We start with a helical minibinder of 82 residues, resting its second and third helices against the target, an RNA recognition motif from Burkholderiaceae.

The starting design: MSEKERELRRLIREARSLIEEFERIIEEQGEKSLPLVIWKAKLEYGKDMLSSGEYSAEELEELIEIMREAIRDARASIEAAQ

The target: MHLTVWNVPESCSEQDVREFFERELGHYAKGVTVYDAGTSNAHADLELDSDVPYVADAVARELQGRRLAGVALRVSAAPFDEEESPRG

Modelled complex:
């Protein structure tokens, strides 16, 4: 399952973000990809080592506002209402 | 009482028992340096499902498996940290 992480600090590399989530989640942090790194639009995809979608929403709530390099992150789950669902 | 109703009650009791066990494990850790964010998320999901009253036997069977796996993973992680 995947979470989207917003407000990634411009000063943070992909490695910095990955290490942060490995500290917070341990081996459950399966992967981290940072988009637009080094810009004010930097954001990340965090892959959790869990396939149960219900956990993503709860994990996003627990991680909400956690600080990376002094900046409060904004975390979005990829819940059913955000995921592209089959329409009919 | 139907057999379907009896099975559902059994699954509810088992799920509740596992949720209580997992909660106790988490509470014993306090704010220690373990992956508590994931554990708390799984615990909250289980508590929310049971309190909703909106579940099938299949959903309860999945919850039971999830709680059992969560408990095993948590205990293994605690042991490795010692």
């Amino acid at each position: 399952m995947h979470l989207t992480v917003w407000n990634v600090p411009e000063s943070c590399s992909e490695q910095d973000v990955r290490e942060f989530f490995e500290r917070e989640l341990g081996h459950y942090a399966k992967g981290v990809t940072v988009y637009d790194a080094g810009t004010s639009n930097a954001h990340a995809d965090l892959e959790l080592d869990s396939d149960v979608p219900y956990v993503a929403d709860a994990v996003a709530r627990e991680l909400q506002g956690r600080r990376l390099a002094g900046v409060a992150l904004r975390v979005s789950a990829a819940p059913f209402d955000e995921e592209e669902s089959p329409r009919g | 009482m139907s057999e379907k109703e009896r099975e559902l009650r059994r699954l509810i009791r088992e799920a509740r028992s596992l949720i209580e066990e997992f909660e106790r494990i988490i509470e014993e850790q306090g704010e220690k340096s373990l992956p508590l964010v994931i554990w708390k998320a799984k615990l909250e999901y289980g508590k929310d499902m049971l309190s909703s009253g909106e579940y099938s036997a299949e959903e309860l069977e999945e919850l039971i498996e999830i709680m059992r796996e969560a408990i095993r993973d948590a205990r293994a992680s605690i042991e490795a940290a010692q």

Every structure and outcome here is a computed prediction, with nothing measured.

On binder helix 2, P35, V37 and I38 together cover target L25, Y28, V59, E62 and L63. Binder A41 meets target A58 and V59, binder Y45 leans on target Y54, and binder E44 forms a salt bridge with target R61 while lying near the like-charged E62. From helix 3, I66 touches target V52 and D73 hydrogen-bonds to target Y28. All changes are in the binder, and each mutant is made from the best design so far, which we call the template.

Our first mutant has V to D at position 37 and K to R at position 42, and the prediction flags a possible affinity loss. V37 lies against target L25, E62 and L63, while K42 only grazes the target. The mutant has no reliable pose, but a carboxylate would plausibly be unwelcome between two leucines and a glutamate.

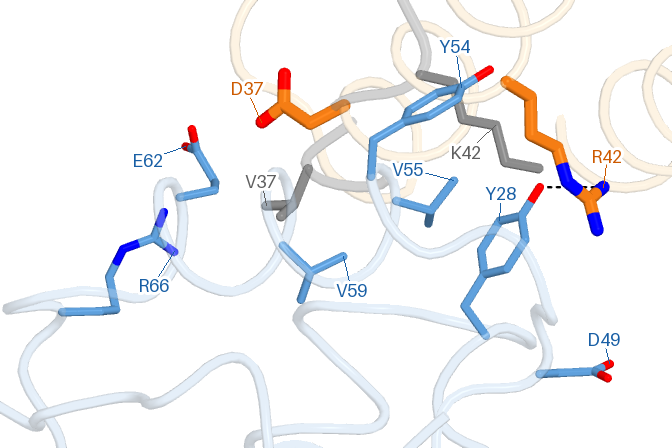
V to D at position 37 and K to R at position 42, old side chains gray and new orange, with target residues including Y28, V55 and E62 in blue. In every panel, a dashed line is a polar contact in that particular model; the text goes by what most predictions agree on, which may be fewer bonds.

With I to F at position 38 and Y to L at position 45, the modelled interface is likely worse than the template's. I38 nestles among target L25, Y28 and V59, and Y45 meets target Y54. A ring may crowd the first site, or leucine may underfill the second; the mutant's placement is too uncertain to tell.

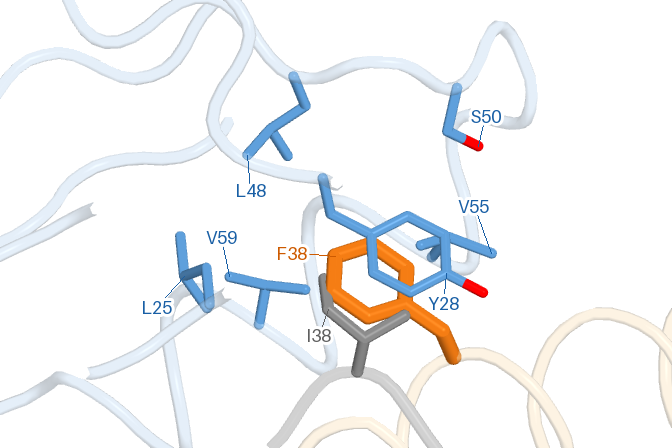
I to F at position 38, with target L25, Y28 and V59.

Here is the call for K to G at position 42 and D to E at position 73: predicted binding is flat. The longer acid keeps the hydrogen bond to target Y28, though not the packing. The pose shifts, G42 skims target Y54, and binder I38 leaves target L25. We keep the template.

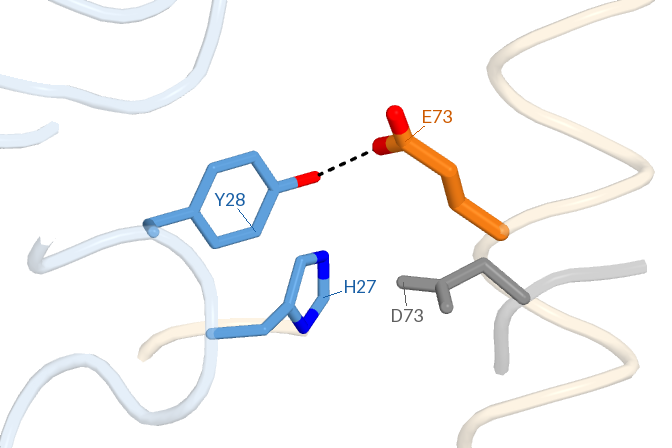
D to E at position 73, with target H27 and Y28.

Next come I to L at position 38, A to F at position 41 and I to V at position 66, flagged for a possible loss of predicted affinity. No dependable pose emerges. A41 puts just a methyl against target A58 and V59, so a ring may not fit, though the other two changes also reshape packing residues.

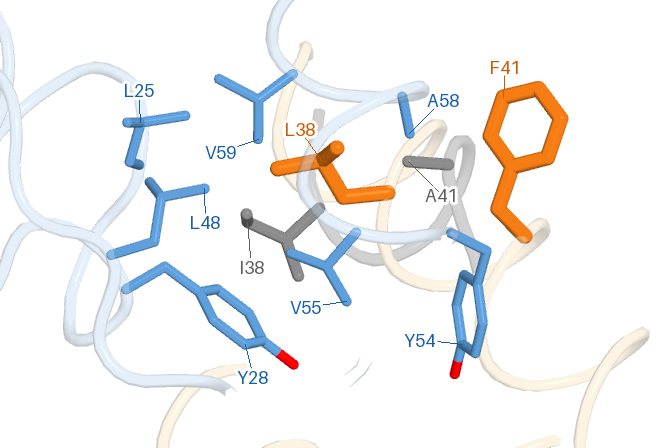
I to L at position 38 and A to F at position 41, with target Y28, A58 and V59.

For I to Y at position 38, Y to F at position 45 and D to Y at position 73, the computed interface likely falls below the template's. I38 and D73 both contact target Y28, and two new rings could congest that area. Without a trustworthy pose, that remains a guess.

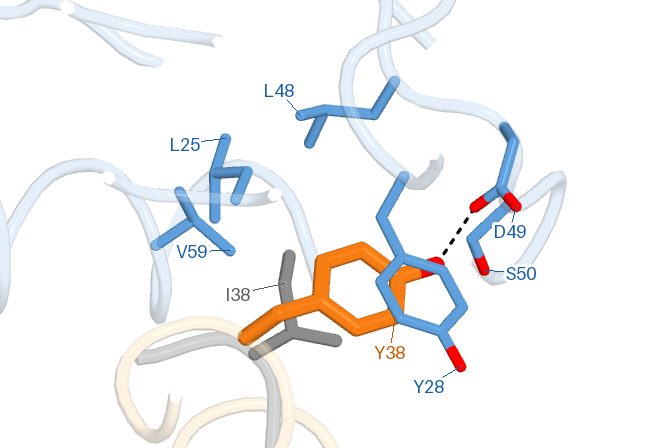
I to Y at position 38, near target L25, Y28 and V59.

The call for A to L at position 41 and D to W at position 73 is that predicted binding goes down. The mutant cannot be placed with confidence. Leucine adds bulk facing target A58 and V59, and tryptophan removes the carboxylate that bonds to target Y28; either could cost.

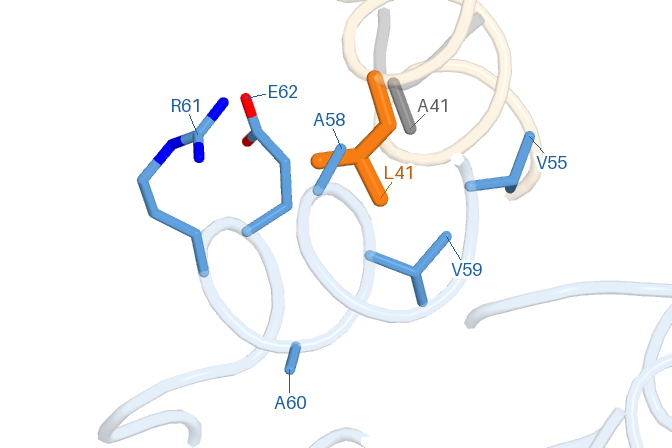
A to L at position 41, laid onto the template's pose beside target A58 and V59.

Take I to Q at position 38 with E to F at position 44: the prediction warns of a possible drop in affinity. The pose is unresolved. Presumably a polar amide suits target L25 and V59 less than isoleucine does, and phenylalanine cannot keep the salt bridge to target R61.

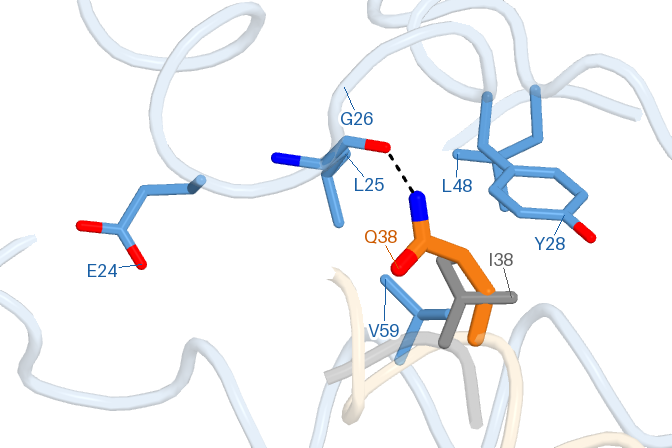
I to Q at position 38, among target L25, Y28 and V59.

Pairing A to L at position 41 with D to R at position 73 gives a modelled interface likely poorer than the template's. Arginine reverses the charge beside target Y28, and leucine again enlarges the side chain facing target A58 and V59. There is no firm pose to inspect.

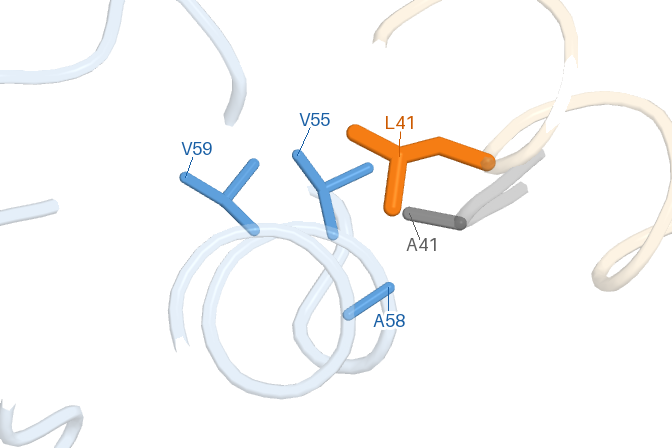
A to L at position 41, with target V55, A58 and V59.

For A to L at position 41 with D to N at position 73, the call is weaker predicted binding. Asparagine is close to aspartate in size and could still hydrogen-bond to target Y28, yet the pose is again uncertain. Suspicion falls on the leucine these mutants share, although it has not been tried alone.

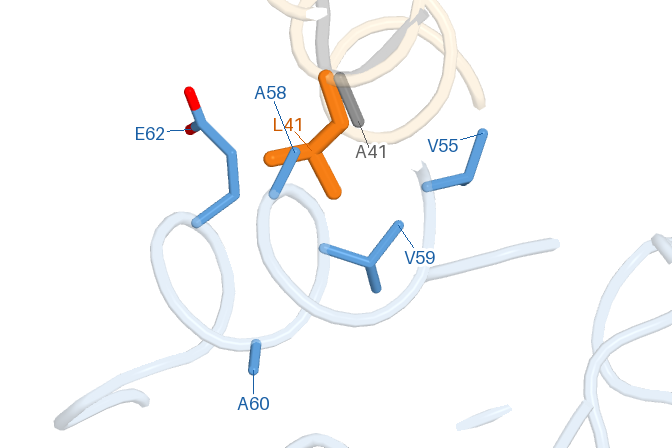
A to L at position 41, overlaid on the template's pose near target A58, V59 and E62.

With I to V at position 38 and K to R at position 42, the flag is for possibly no effect on predicted affinity. Valine keeps target L25 and Y28 but no longer reaches V59, while arginine turns a glancing contact with target Y28 into a hydrogen bond. The two may offset each other, and the template stays.

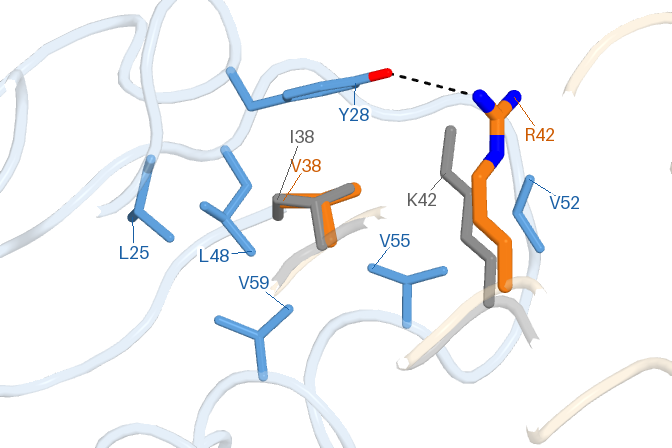
I to V at position 38 and K to R at position 42, with target L25, Y28 and V59.

Now consider W to F at position 39, A to V at position 41 and E to Q at position 44: the computed interface is likely better than the template's. F39 packs against target Y28, which tryptophan only brushed. The pose shifts, taking position 41 from target A58 and V59 to Y54 and V55. Q44 has no lasting contact, shedding both the bridge to target R61 and the repulsion from E62.

Elsewhere, binder L34 gains target E62 and L63, and binder V37 gains target A58, while binder I38 and Y45 release target L25 and Y54, respectively. We cannot credit any single change, and all three enter the template.

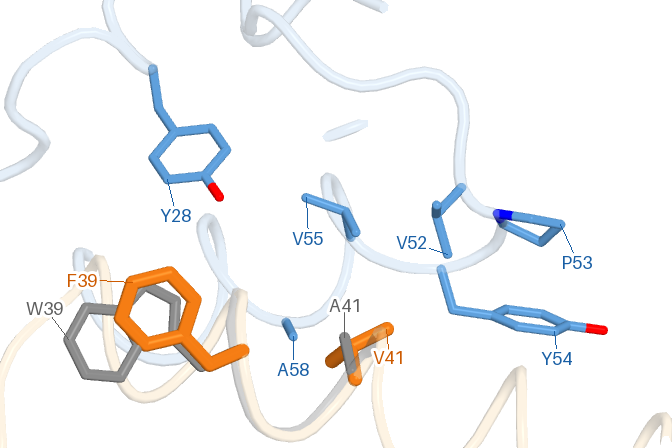
A to V at position 41 and W to F at position 39, the old binder laid onto the new pose, with target Y28, Y54 and V55.

Here is the call for K to Y at position 32 and V to A at position 41: predicted binding is up. In the binder's loop, K32 had no steady partner, whereas tyrosine hydrogen-bonds to target E62. Alanine keeps target Y54 and V55, and its smaller size may let its neighbors approach: binder K42 now meets target V55, and binder Q44 and Y45 meet target Y54. Binder P35 loses its packing with target L25, as does binder D73 with target H27 and Y28. Both changes carry forward.

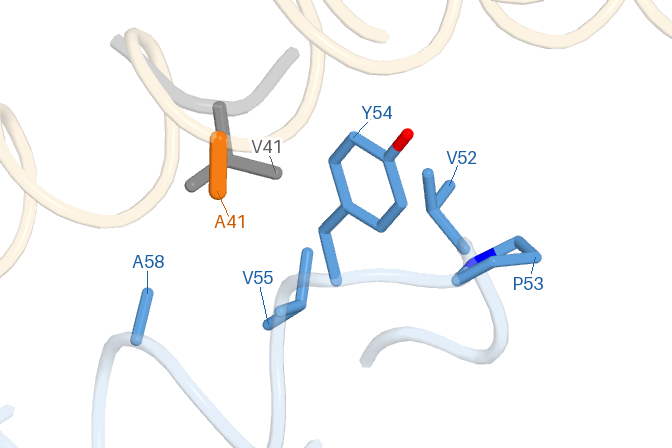
V to A at position 41, with target Y54 and V55.

Y to F at position 32 with A to L at position 41 draws a flag for a possible large loss of predicted affinity. Phenylalanine lacks the hydroxyl that bonds to target E62, and leucine may be too big against target Y54 and V55. No credible pose helps us separate these effects.

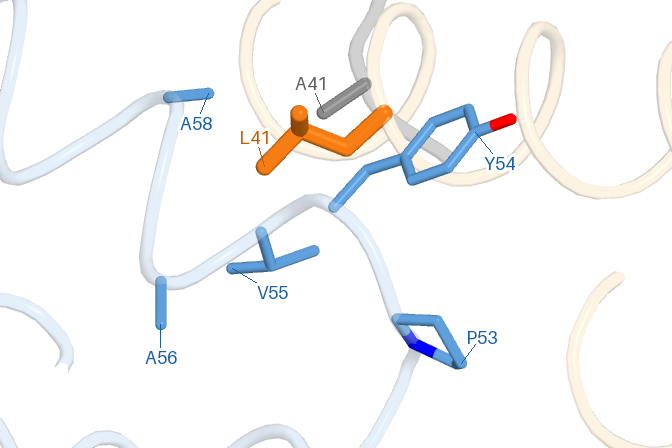
A to L at position 41, placed on the template's pose beside target Y54, V55 and A58.

For L to E at position 34 and A to G at position 41, the modelled interface is likely far worse than the template's. L34 lies among target E24, L25, E62 and L63, so glutamate would trade hydrophobic packing for a negative charge between two acids. Glycine removes a packing methyl and may loosen the helix. These are inferences, since the mutant finds no settled pose.

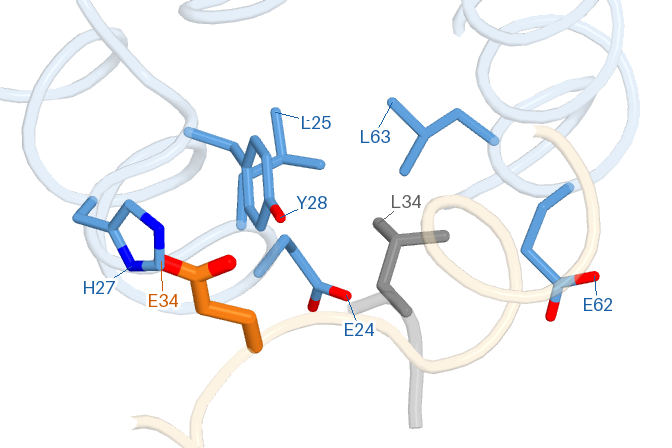
L to E at position 34, laid onto the template's pose among target E24, L25, E62 and L63.

The call on F to I at position 39 and A to I at position 41 is that predicted binding falls sharply. The binder gives up its ring against target Y28 and adds a bulky branch facing target Y54 and V55. Either might disturb the fit, and the pose becomes unreliable.

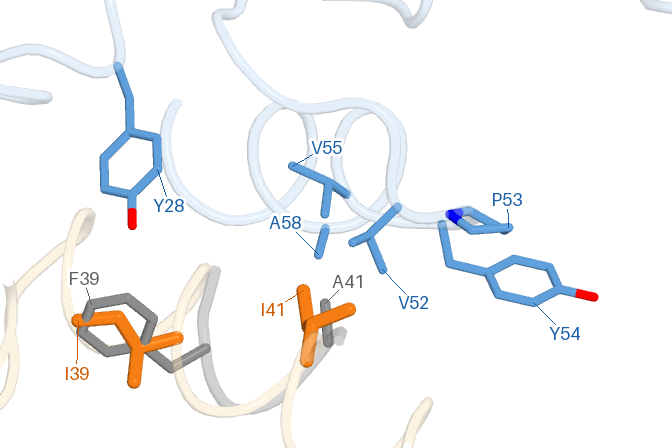
A to I at position 41 and F to I at position 39, with target Y28, Y54 and V55.

E to R at position 28 with Q to I at position 29 draws a flag for a possible large gain in predicted affinity. These binder positions, where helix 1 runs into the loop, make no steady target contact before or after. Binder P35, however, gains packing with target L25 and Y28. Perhaps the pair settles the loop leading into helix 2, though the contacts hardly explain so large an effect. Both changes join the template.

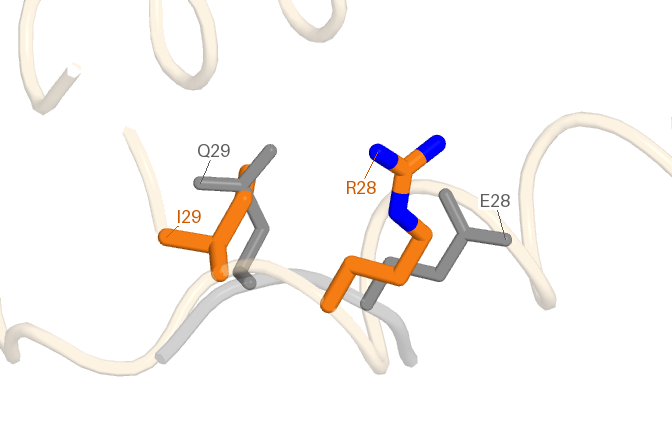
E to R at position 28 and Q to I at position 29, with no target residue close enough to draw.

With I to L at position 26, S to A at position 51 and S to A at position 77, the computed interface is likely worse than the template's. There is one change in each helix, and none engages the target before or after. Binder P35 slips off target L25, which suggests an indirect effect through the fold.

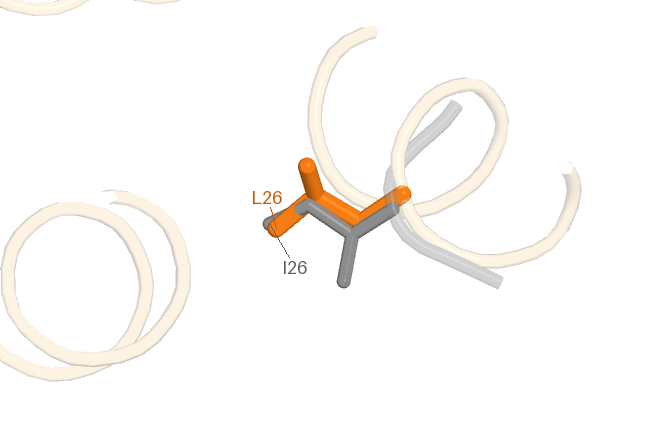
I to L at position 26, with no target residue nearby.

For I to A at position 12 and G to S at position 30, the call is a steep fall in predicted binding. Neither position holds a target contact in either design, so the interface offers no explanation. Alanine may weaken helix 1's packing within the binder, or the loop may need glycine's backbone freedom.

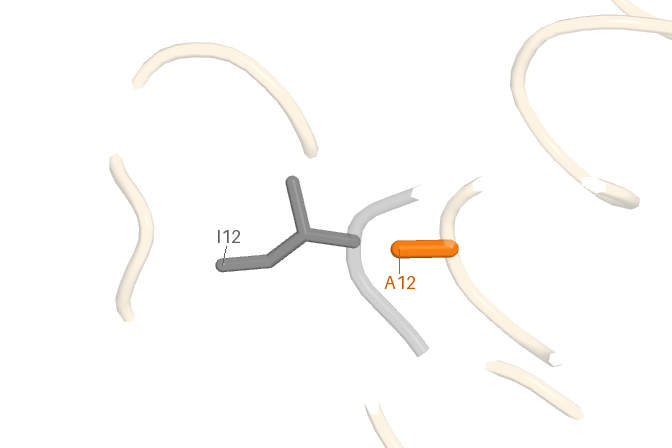
I to A at position 12, with no target residue in drawing range.

F to L at position 22 with G to S at position 30 is flagged for a possible large drop in predicted affinity. Neither the helix 1 site nor the loop site engages the target, yet binder K42 loses target V52 and binder Y45 loses target P53. The recurring serine is a suspect, but both times it accompanies a shrunken hydrophobic side chain.

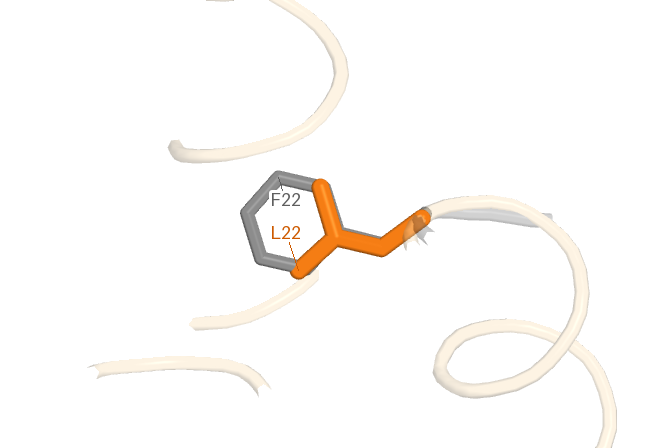
F to L at position 22, the old binder laid onto the new pose, with no target residue nearby.

The best design overall, predicted to bind far better than the start, carries E to R at position 28, Q to I at position 29, K to Y at position 32, W to F at position 39 and E to Q at position 44.

Its sequence: MSEKERELRRLIREARSLIEEFERIIERIGEYSLPLVIFKAKLQYGKDMLSSGEYSAEELEELIEIMREAIRDARASIEAAQ

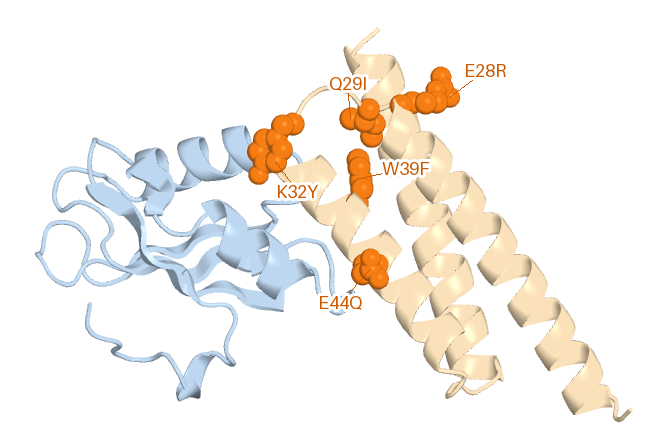
The whole final complex, target pale blue and binder pale orange, with side chains that differ from the start as orange spheres.

So what does this target want? The predictions favor a largely hydrophobic face on binder helix 2. L34 covers target L25 and L63, V37 meets target A58, and P35, a branched aliphatic at 38 and phenylalanine at 39 gather around target Y28. A small residue at 41 fits against target Y54 and V55, while binder K42, Q44, Y45 and I66 cover the target stretch from V52 to V55. Hydrogen bonds complete this confidently modelled interface, from binder Y32, D48 and D73 to target E62, Y54 and Y28, respectively.

Behind that face, the predictions favor binder R28 and I29 together, and keeping I12, F22 and G30. They disfavor designs with acids at 34 or 37, aromatics or glutamine at 38, and leucine, isoleucine or phenylalanine at 41. Because every mutant combines changes, each of these preferences is an inference, best supported where it recurs with different partners, as it does for bulk at position 41.